Side-chain choices for an antibody against a sulfur carrier protein

Our target is a sulfur carrier protein, a small fold ending in a pair of glycines. The site we are looking at spans a largely hydrophobic face of its strands, the neighboring loops and helix, and the C-terminal tail.

Here is the target: MTQHVVYVNGEARPLREETVAELLQSIGLPPEKPGIAVAVNAEIVPREAWRTHRLNPNDRVEIVQAVAGG

And here is our starting antibody Fv: VH: QVQLVQSGAEVKKPGASVKVSCKASGYTSPLYIMNWMRQAPGQGLEWMGWINNMDDETTYADKFQGRVTFTLDTSISTAYMELSRLRSDDTAVYYCARIDNVGGHGVIDKWGQGTLVTVSS VL: DVVMTQSPLSLPVTLGQPASISCRSSQSLLYSNGKNYLHWYLQKPGQSPQLLIYLASNRFWGVPDRFSGSGSGTDFTLKISRVEAEDVGVYYCMQQLWAPDTFGQGTKLEIK

This is the structural model for those sequences.
């Protein structure tokens, strides 16, 4: 039994999501919300690529928000 | 080491514009949401808005809508705030401040040293 | 906008004595993840603000353990167990749950 991980803001979590957009939704961040910035492995992933950018094992995902709620 | 270094103090007449720069260095992450705040003499902090370096998305506080513009030059890691049609009550120290990952959360932690803008007739 | 109300606005304190600063928000700052999006900053004389406490109760790196934050929802407190001369300045609470970000009015701590 193998469980791959990704690192979100330095914290390991099981890799269950296929794309950046799915990861954002799984942590309660609607992809349409303004003021979200995302990088994967130190490269910016622009909003138009979130739905197609695939996550791989051990990817380092950084997510920054202007405000937590709305 | 991480730094935000702002341009120097400016003296302006009413009706003029001012453009303050904020250069980031020492960061390993390419992401930032740059906030701008100001502080009038003897007063508290006032939020002016932010710009997201990912897509240049901006949000301006209502009070400044129509007079302020935030821009980025990512090639030199520099953010700019331009305030137009200056009035004497725009006299303040202007700060840039970046949201960083602190304990897994986006928090404003680093502030520039501040830029005094004096508007006098 | 969320209104942040600090008290007291002026806080003269004798060296070595405790100090307490209250911050109250007009809306709850408790998010669905169980965290309170309330931060504390210190602006020492002639300096830009520096982060002290994030998410209500976590000390930022390098902040002495005499500083502590507490509270949840709408009512928050910053405490200094024994005030030192270097603690002089203006303390601000700031909320980051509801756009736009808003600050309290500031509490000026002075040694009397």
């Amino acid at each position: 039994m193998t469980q791959h991980v990704v690192y979100v803001n330095g914290e390991a979590r099981p890799l269950r999501e296929e794309t950046v957009a799915e990861l954002l939704q799984s942590i309660g961040l609607p992809p349409e919300k303004p003021g979200i910035a995302v990088a994967v492995n130190a490269e910016i992933v622009p909003r138009e690529a979130w739905r197609t950018h695939r996550l791989n094992p051990n990817d380092r995902v950084e997510i920054v928000q202007a405000v937590a709620g709305g | 080491q991480v730094q935000l270094v702002q341009s120097g103090a400016e003296v302006k007449k009413p009706g003029a514009s001012v453009k303050v720069s904020c250069k980031a260095s020492g960061y390993t992450s390419p992401l930032y949401i740059m906030n701008w705040m100001r502080q009038a003499p003897g007063q508290g902090l006032e939020w002016m808005g932010w710009i997201n370096n990912m897509d240049d998305e901006t949000t301006y506080a209502d009070k400044f809508q129509g007079r302020v513009t935030f821009t980025l030059d990512t090639s030199i890691s520099t953010a700019y705030m331009e305030l137009s049609r200056l009035r004497s009550d725009d006299t303040a120290v202007y700060y840039c401040a970046r949201i960083d990952n602190v304990g897994g959360h986006g928090v404003i932690d680093k502030w520039g040293q501040g830029t005094l803008v004096t508007v006098s007739s | 906008d969320v209104v942040m109300t600090q008290s007291p606005l002026s806080l003269p304190v004798t060296l070595g004595q405790p100090a307490s600063i209250s911050c109250r928000s007009s809306q709850s700052l408790l998010y669905s993840n169980g965290k309170n999006y309330l931060h504390w900053y210190l602006q020492k004389p002639g300096q830009s603000p520096q982060l002290l406490i994030y998410l209500a109760s976590n000390r930022f790196w390098g902040v002495p353990d005499r500083f502590s934050g507490s509270g949840s929802g709408t009512d928050f407190t910053l405490k200094i167990s024994r005030v030192e001369a270097e603690d002089v300045g203006v303390y601000y609470c700031m909320q980051q749950l509801w756009a736009p970000d808003t600050f309290g009015q500031g509490t000026k701590l002075e040694i009397k």

H: and L: mark the heavy and light chains, each numbered sequentially, and residues without a prefix are the target's. Every structure and change in binding we discuss is computed, not measured.

We begin with H:W50M+H:D55L. The tryptophan rests against G35 and A66, while the aspartate grazes R47. This candidate is predicted to be a worse binder than the running best, our starting design. It has no reliable pose, so the loss of a broad aromatic contact is only a possible cause.

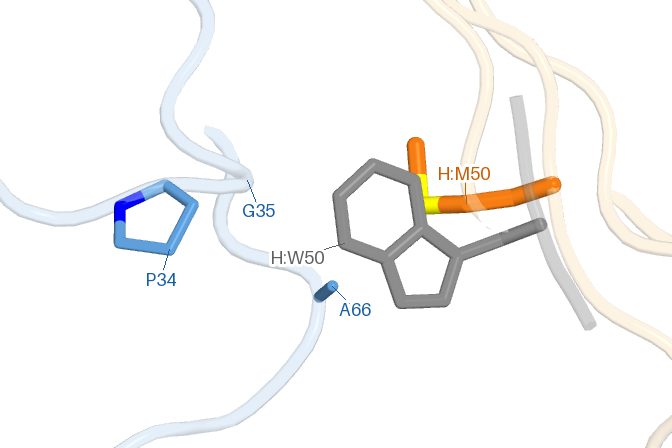
H:W50M is overlaid on the earlier pose near P34, G35 and A66, with the old side chain gray, the new one orange and target residues blue. Here and below, any dashes link polar atoms that lie close in one sampled model; the text goes by what most predictions agree on, which may be fewer bonds.

Next comes H:D55E+H:I99M. The aspartate again borders R47, and the isoleucine lies against V64 and A66. Binding drops, according to the model. The pose is too uncertain to tell us why.

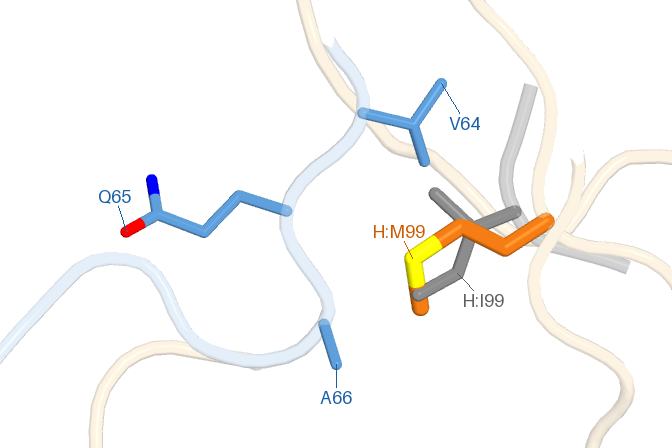
H:I99M is shown with V64, Q65 and A66.

Now take H:M54A, which trims a methionine touching A37, I44, V45, P46, R47 and W50. Predicted affinity turns out far higher, and this becomes the running best. Of those partners, alanine keeps only A37. The methionine was probably crowding the site, a reminder that many contacts need not mean a comfortable fit.

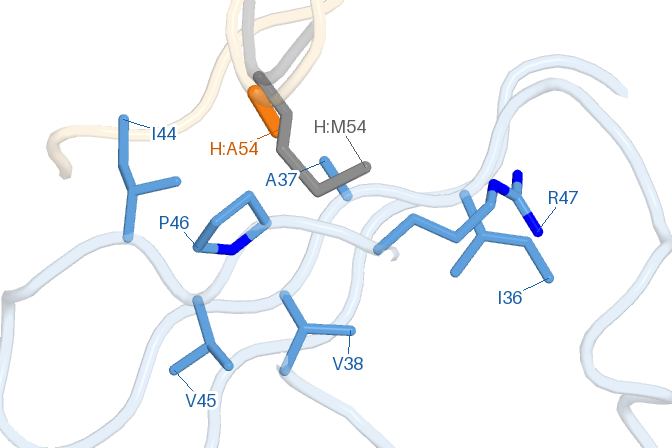
H:M54A is shown with A37, I44, V45, P46 and R47.

H:I99T+H:G106D replaces the isoleucine on V64 and A66 and a glycine just reaching Q65. Compared with the running best, it shows a loss of predicted affinity. Aspartate meets V64 and hydrogen-bonds to the Q65 backbone, but threonine gives up A66, and H:N101 loses its bond to N9. Either less hydrophobic cover or a partly buried charge could be responsible.

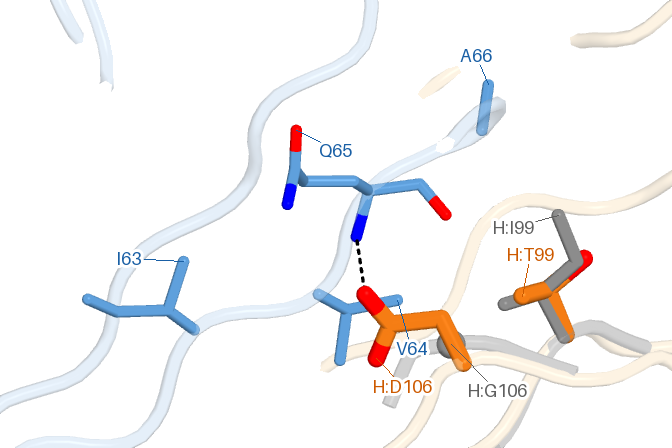
H:I99T+H:G106D is shown with I63, V64, Q65 and A66.

On the light chain, consider L:Q96E+L:W98Y. The glutamine bonds to the backbones of A66 and A68, and the tryptophan brushes V67 and G70. We can expect this pair to weaken binding. The A66 bond disappears, plausibly because glutamate lacks glutamine's side-chain hydrogen donor. Tyrosine only skims A68, and neighboring residues lose contacts with the tail.

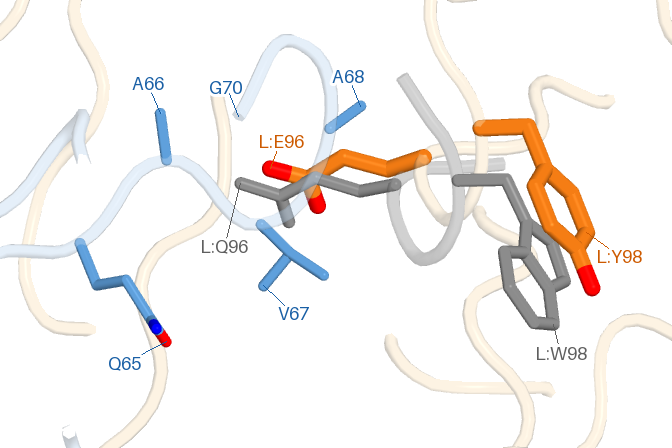
L:Q96E+L:W98Y is shown with A66, V67, A68 and G70.

H:N52P+L:A99L changes an asparagine bonded to the I36 backbone and an alanine at the fringe of V67 and G70. The model makes this a far worse binder than the running best. No dependable pose emerges, though proline could not donate the asparagine's hydrogen bond.

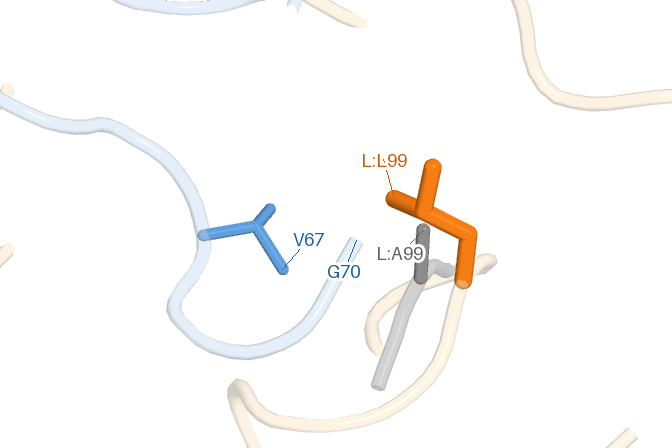
L:A99L is shown with V67 and G70.

What about H:I33R, where the isoleucine sits on V64, Q65 and A66? Modelled binding falls. The pose shifts, arginine bonds to the backbones of V67 and G69, and H:N52 lets go of I36. A long, charged side chain seems poorly suited to this hydrophobic spot.

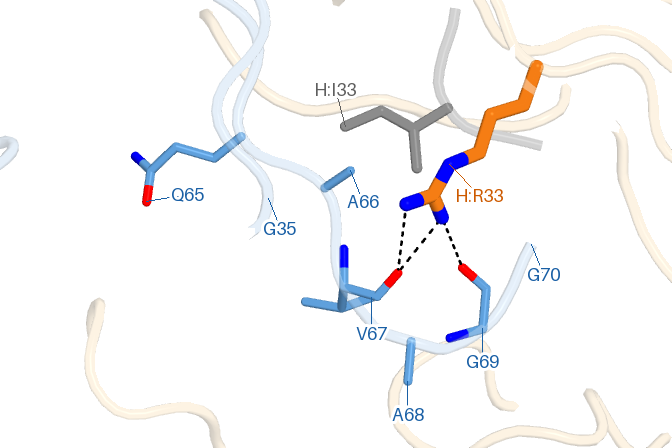
H:I33R is shown with G35 and the stretch from Q65 to G70.

In H:L31I+H:G106S, the outgoing leucine touches A37, V38, A39, I44, E62 and V64, while the glycine hardly meets Q65. Computed affinity comes out higher, so we carry both substitutions forward. Isoleucine trades I44 for I63, and serine settles against V64 and Q65, bonding to the latter's backbone. Serine may offer the earlier aspartate's bond without its charge, although we cannot apportion credit within the pair.

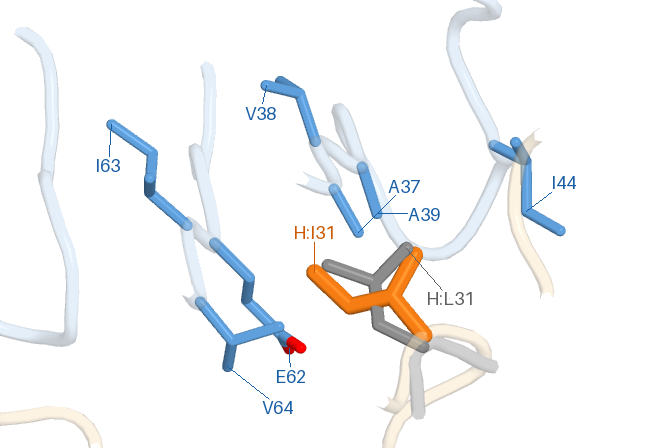
H:L31I is shown with A37, V38, A39, I44, E62, I63 and V64.

H:P30R+L:A99I replaces a proline against A39 and A42 and an alanine now against V67. Relative to the running best, this candidate loses predicted affinity. Arginine keeps A42 and isoleucine keeps V67, but nearby contacts rearrange, with H:S29 releasing E62. Added bulk at either position may be the trouble.

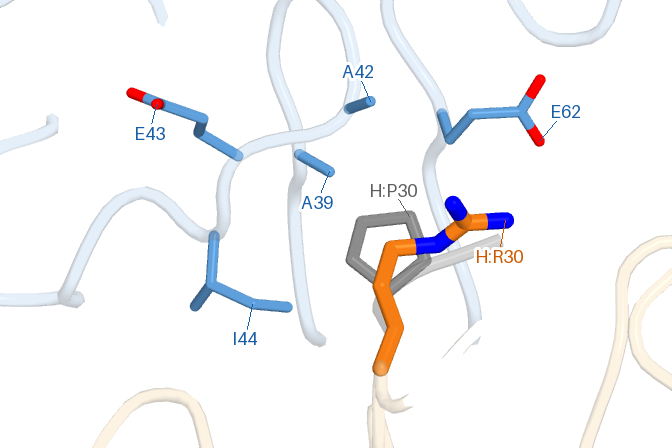
H:P30R is shown with A39, A42, E43, I44 and E62.

Turn to H:N101H+H:S106T. The asparagine bonds to N9, and the serine holds V64 and Q65. There is reason to expect much weaker binding. Yet both hydrogen bonds survive, and histidine adds one to the I63 backbone, while threonine loses some contact with Q65. The contacts do not explain so large a fall.

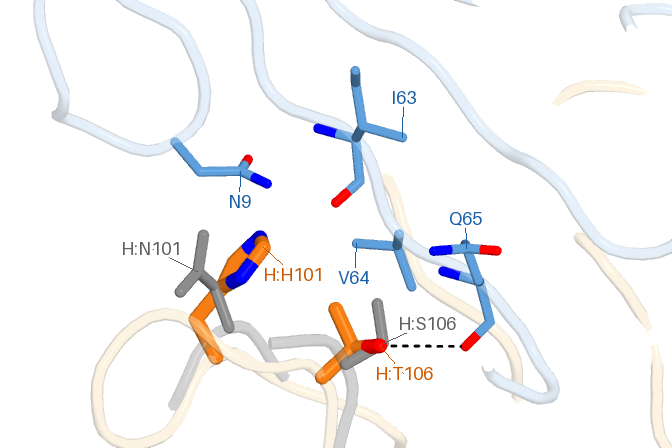
H:N101H+H:S106T is shown with N9, I63, V64 and Q65.

H:S29Y+L:D101T alters a serine bonded to E62 and an aspartate at the edge of A66 and V67. The candidate is predicted to bind about as well as the running best, which we keep. Tyrosine leans on E62, perhaps making up for the lost bond, and threonine stays peripheral.

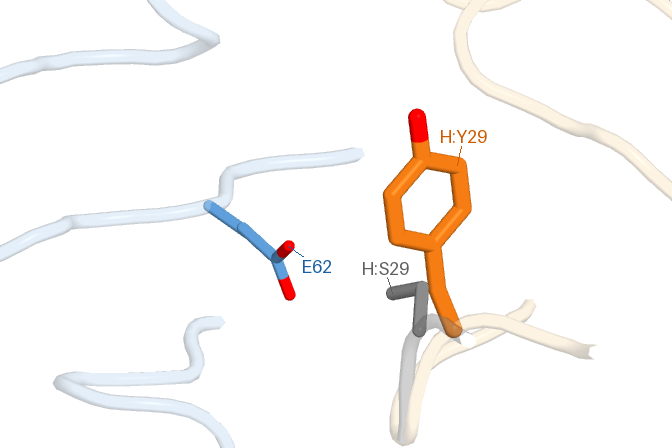
H:S29Y is shown with E62.

With H:N101G+L:L97H, we replace the partner of N9 and a leucine that touches A68 and pairs its backbone with G69 and G70. Binding holds roughly steady in the model, and the running best stands. Glycine gives up N9, and histidine retains only the G69 bond, suggesting that the missing contacts are dispensable or somehow offset.

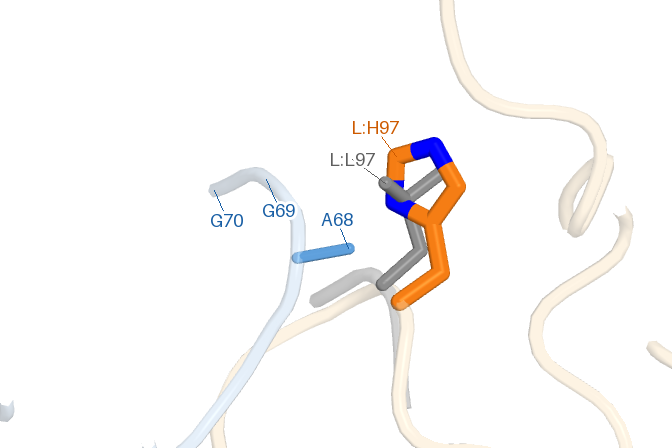
L:L97H is shown with A68, G69 and G70.

H:N52W+L:A99V returns us to the asparagine on the I36 backbone and the alanine on V67. Predicted affinity proves far lower. Without a trustworthy pose, we can only suspect that these larger residues fit badly.

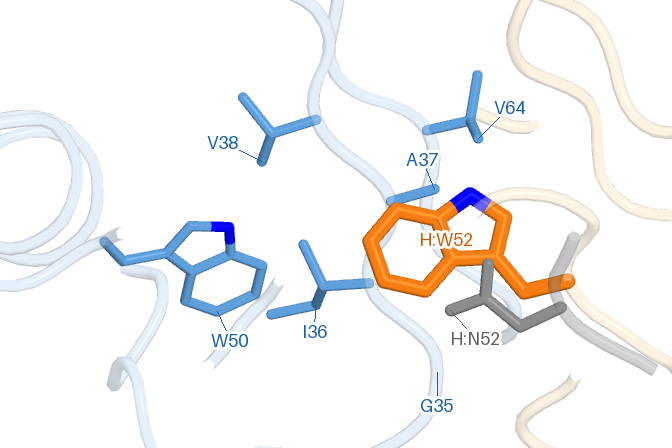
H:N52W is overlaid on the earlier pose near G35, I36, A37 and V38.

H:N52L+L:A99L changes the same partners of I36 and V67. Against the running best, it shows a large loss of computed affinity. H:L52 touches G35 but cannot make the I36 bond, while L:L99 stays on V67. That missing bond is a plausible cause, but every H:N52 substitution comes with a larger residue replacing L:A99, so the effects remain entangled.

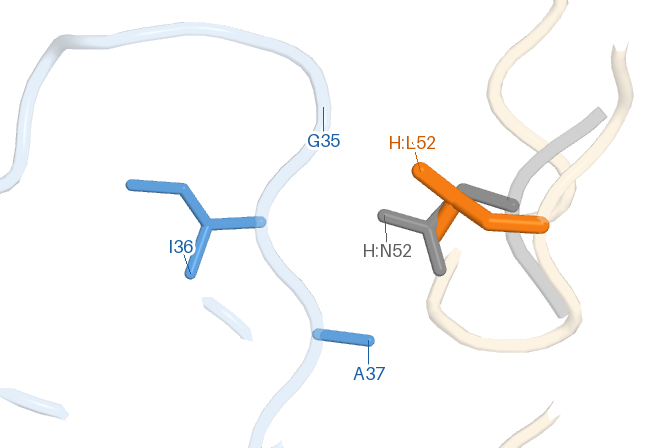
H:N52L is shown with G35, I36 and A37.

Now consider H:P30T+L:W98Q. The proline contacts A39 and A42, and the tryptophan just reaches G70. We can expect this pair to strengthen binding, and it joins the running best. Threonine bonds to the A42 backbone and touches I44, while glutamine merely grazes V67. H:Y32 gains A39, E62 and V64, as H:S29 and H:I31 give up contacts. A small hydrogen donor may help seat this loop, though neither substitution is tested alone.

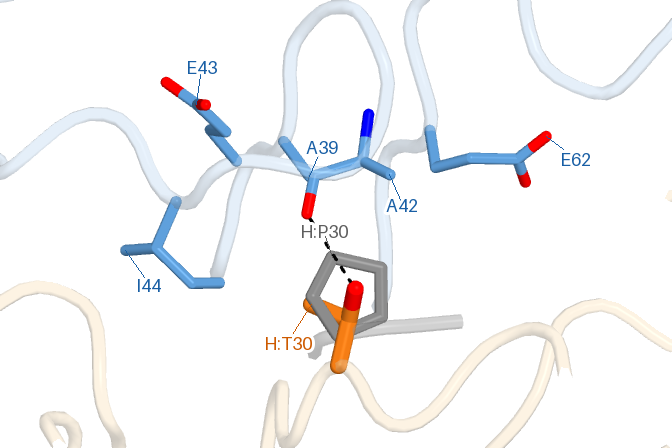
H:P30T is shown with A39, A42, E43, I44 and E62.

H:Y32N+H:W50I replaces that tyrosine on A39, E62 and V64, along with the tryptophan now on A66 and V67. The prediction is a far worse binder than the running best. Asparagine finds no lasting contact, and isoleucine scarcely reaches A66. Both are probably too small to cover what the rings did.

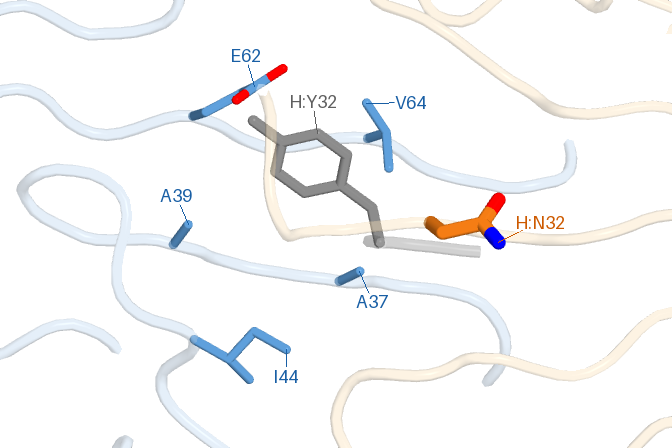
H:Y32N is shown with A37, A39, I44, E62 and V64.

Our best design overall therefore carries H:P30T+H:L31I+H:M54A+H:G106S+L:W98Q. It has a confidently modelled interface and is predicted to bind far better than the start.

Here is its sequence: VH: QVQLVQSGAEVKKPGASVKVSCKASGYTSTIYIMNWMRQAPGQGLEWMGWINNADDETTYADKFQGRVTFTLDTSISTAYMELSRLRSDDTAVYYCARIDNVGGHSVIDKWGQGTLVTVSS VL: DVVMTQSPLSLPVTLGQPASISCRSSQSLLYSNGKNYLHWYLQKPGQSPQLLIYLASNRFWGVPDRFSGSGSGTDFTLKISRVEAEDVGVYYCMQQLQAPDTFGQGTKLEIK

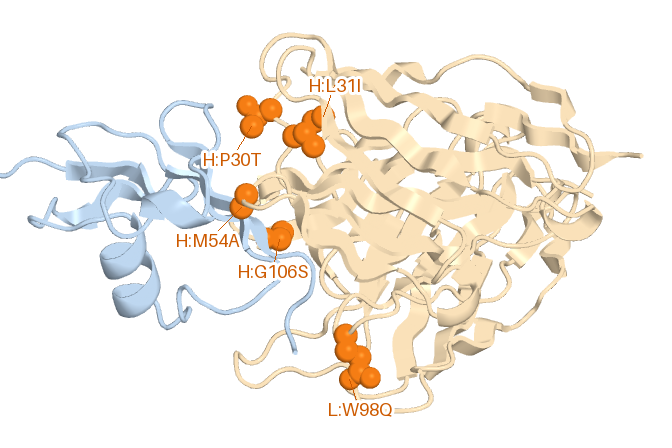
The final complex is shown with the target pale blue, the binder pale orange and the substituted side chains as orange spheres.

So what does this target want? The predictions favor hydrophobic cover over A37, A39, V64, A66 and V67, supplied by H:I33, H:I99 and the aromatic rings of H:Y32 and H:W50. Around that patch, they favor neutral hydrogen donors facing the target's backbone: H:T30 at A42, H:N52 at I36, H:S106 at Q65 and L:Q96 at A66. The light chain's own backbone pairs with the tail at A68 and G69.

The clearest lessons come from the single substitutions, where the predictions favor a residue as small as H:A54 and keeping H:I33 rather than arginine. More tentatively, the paired ones argue against shrinking the rings at H:Y32 and H:W50, putting acids in place of those neutral donors, removing the H:N52 amide or enlarging L:A99.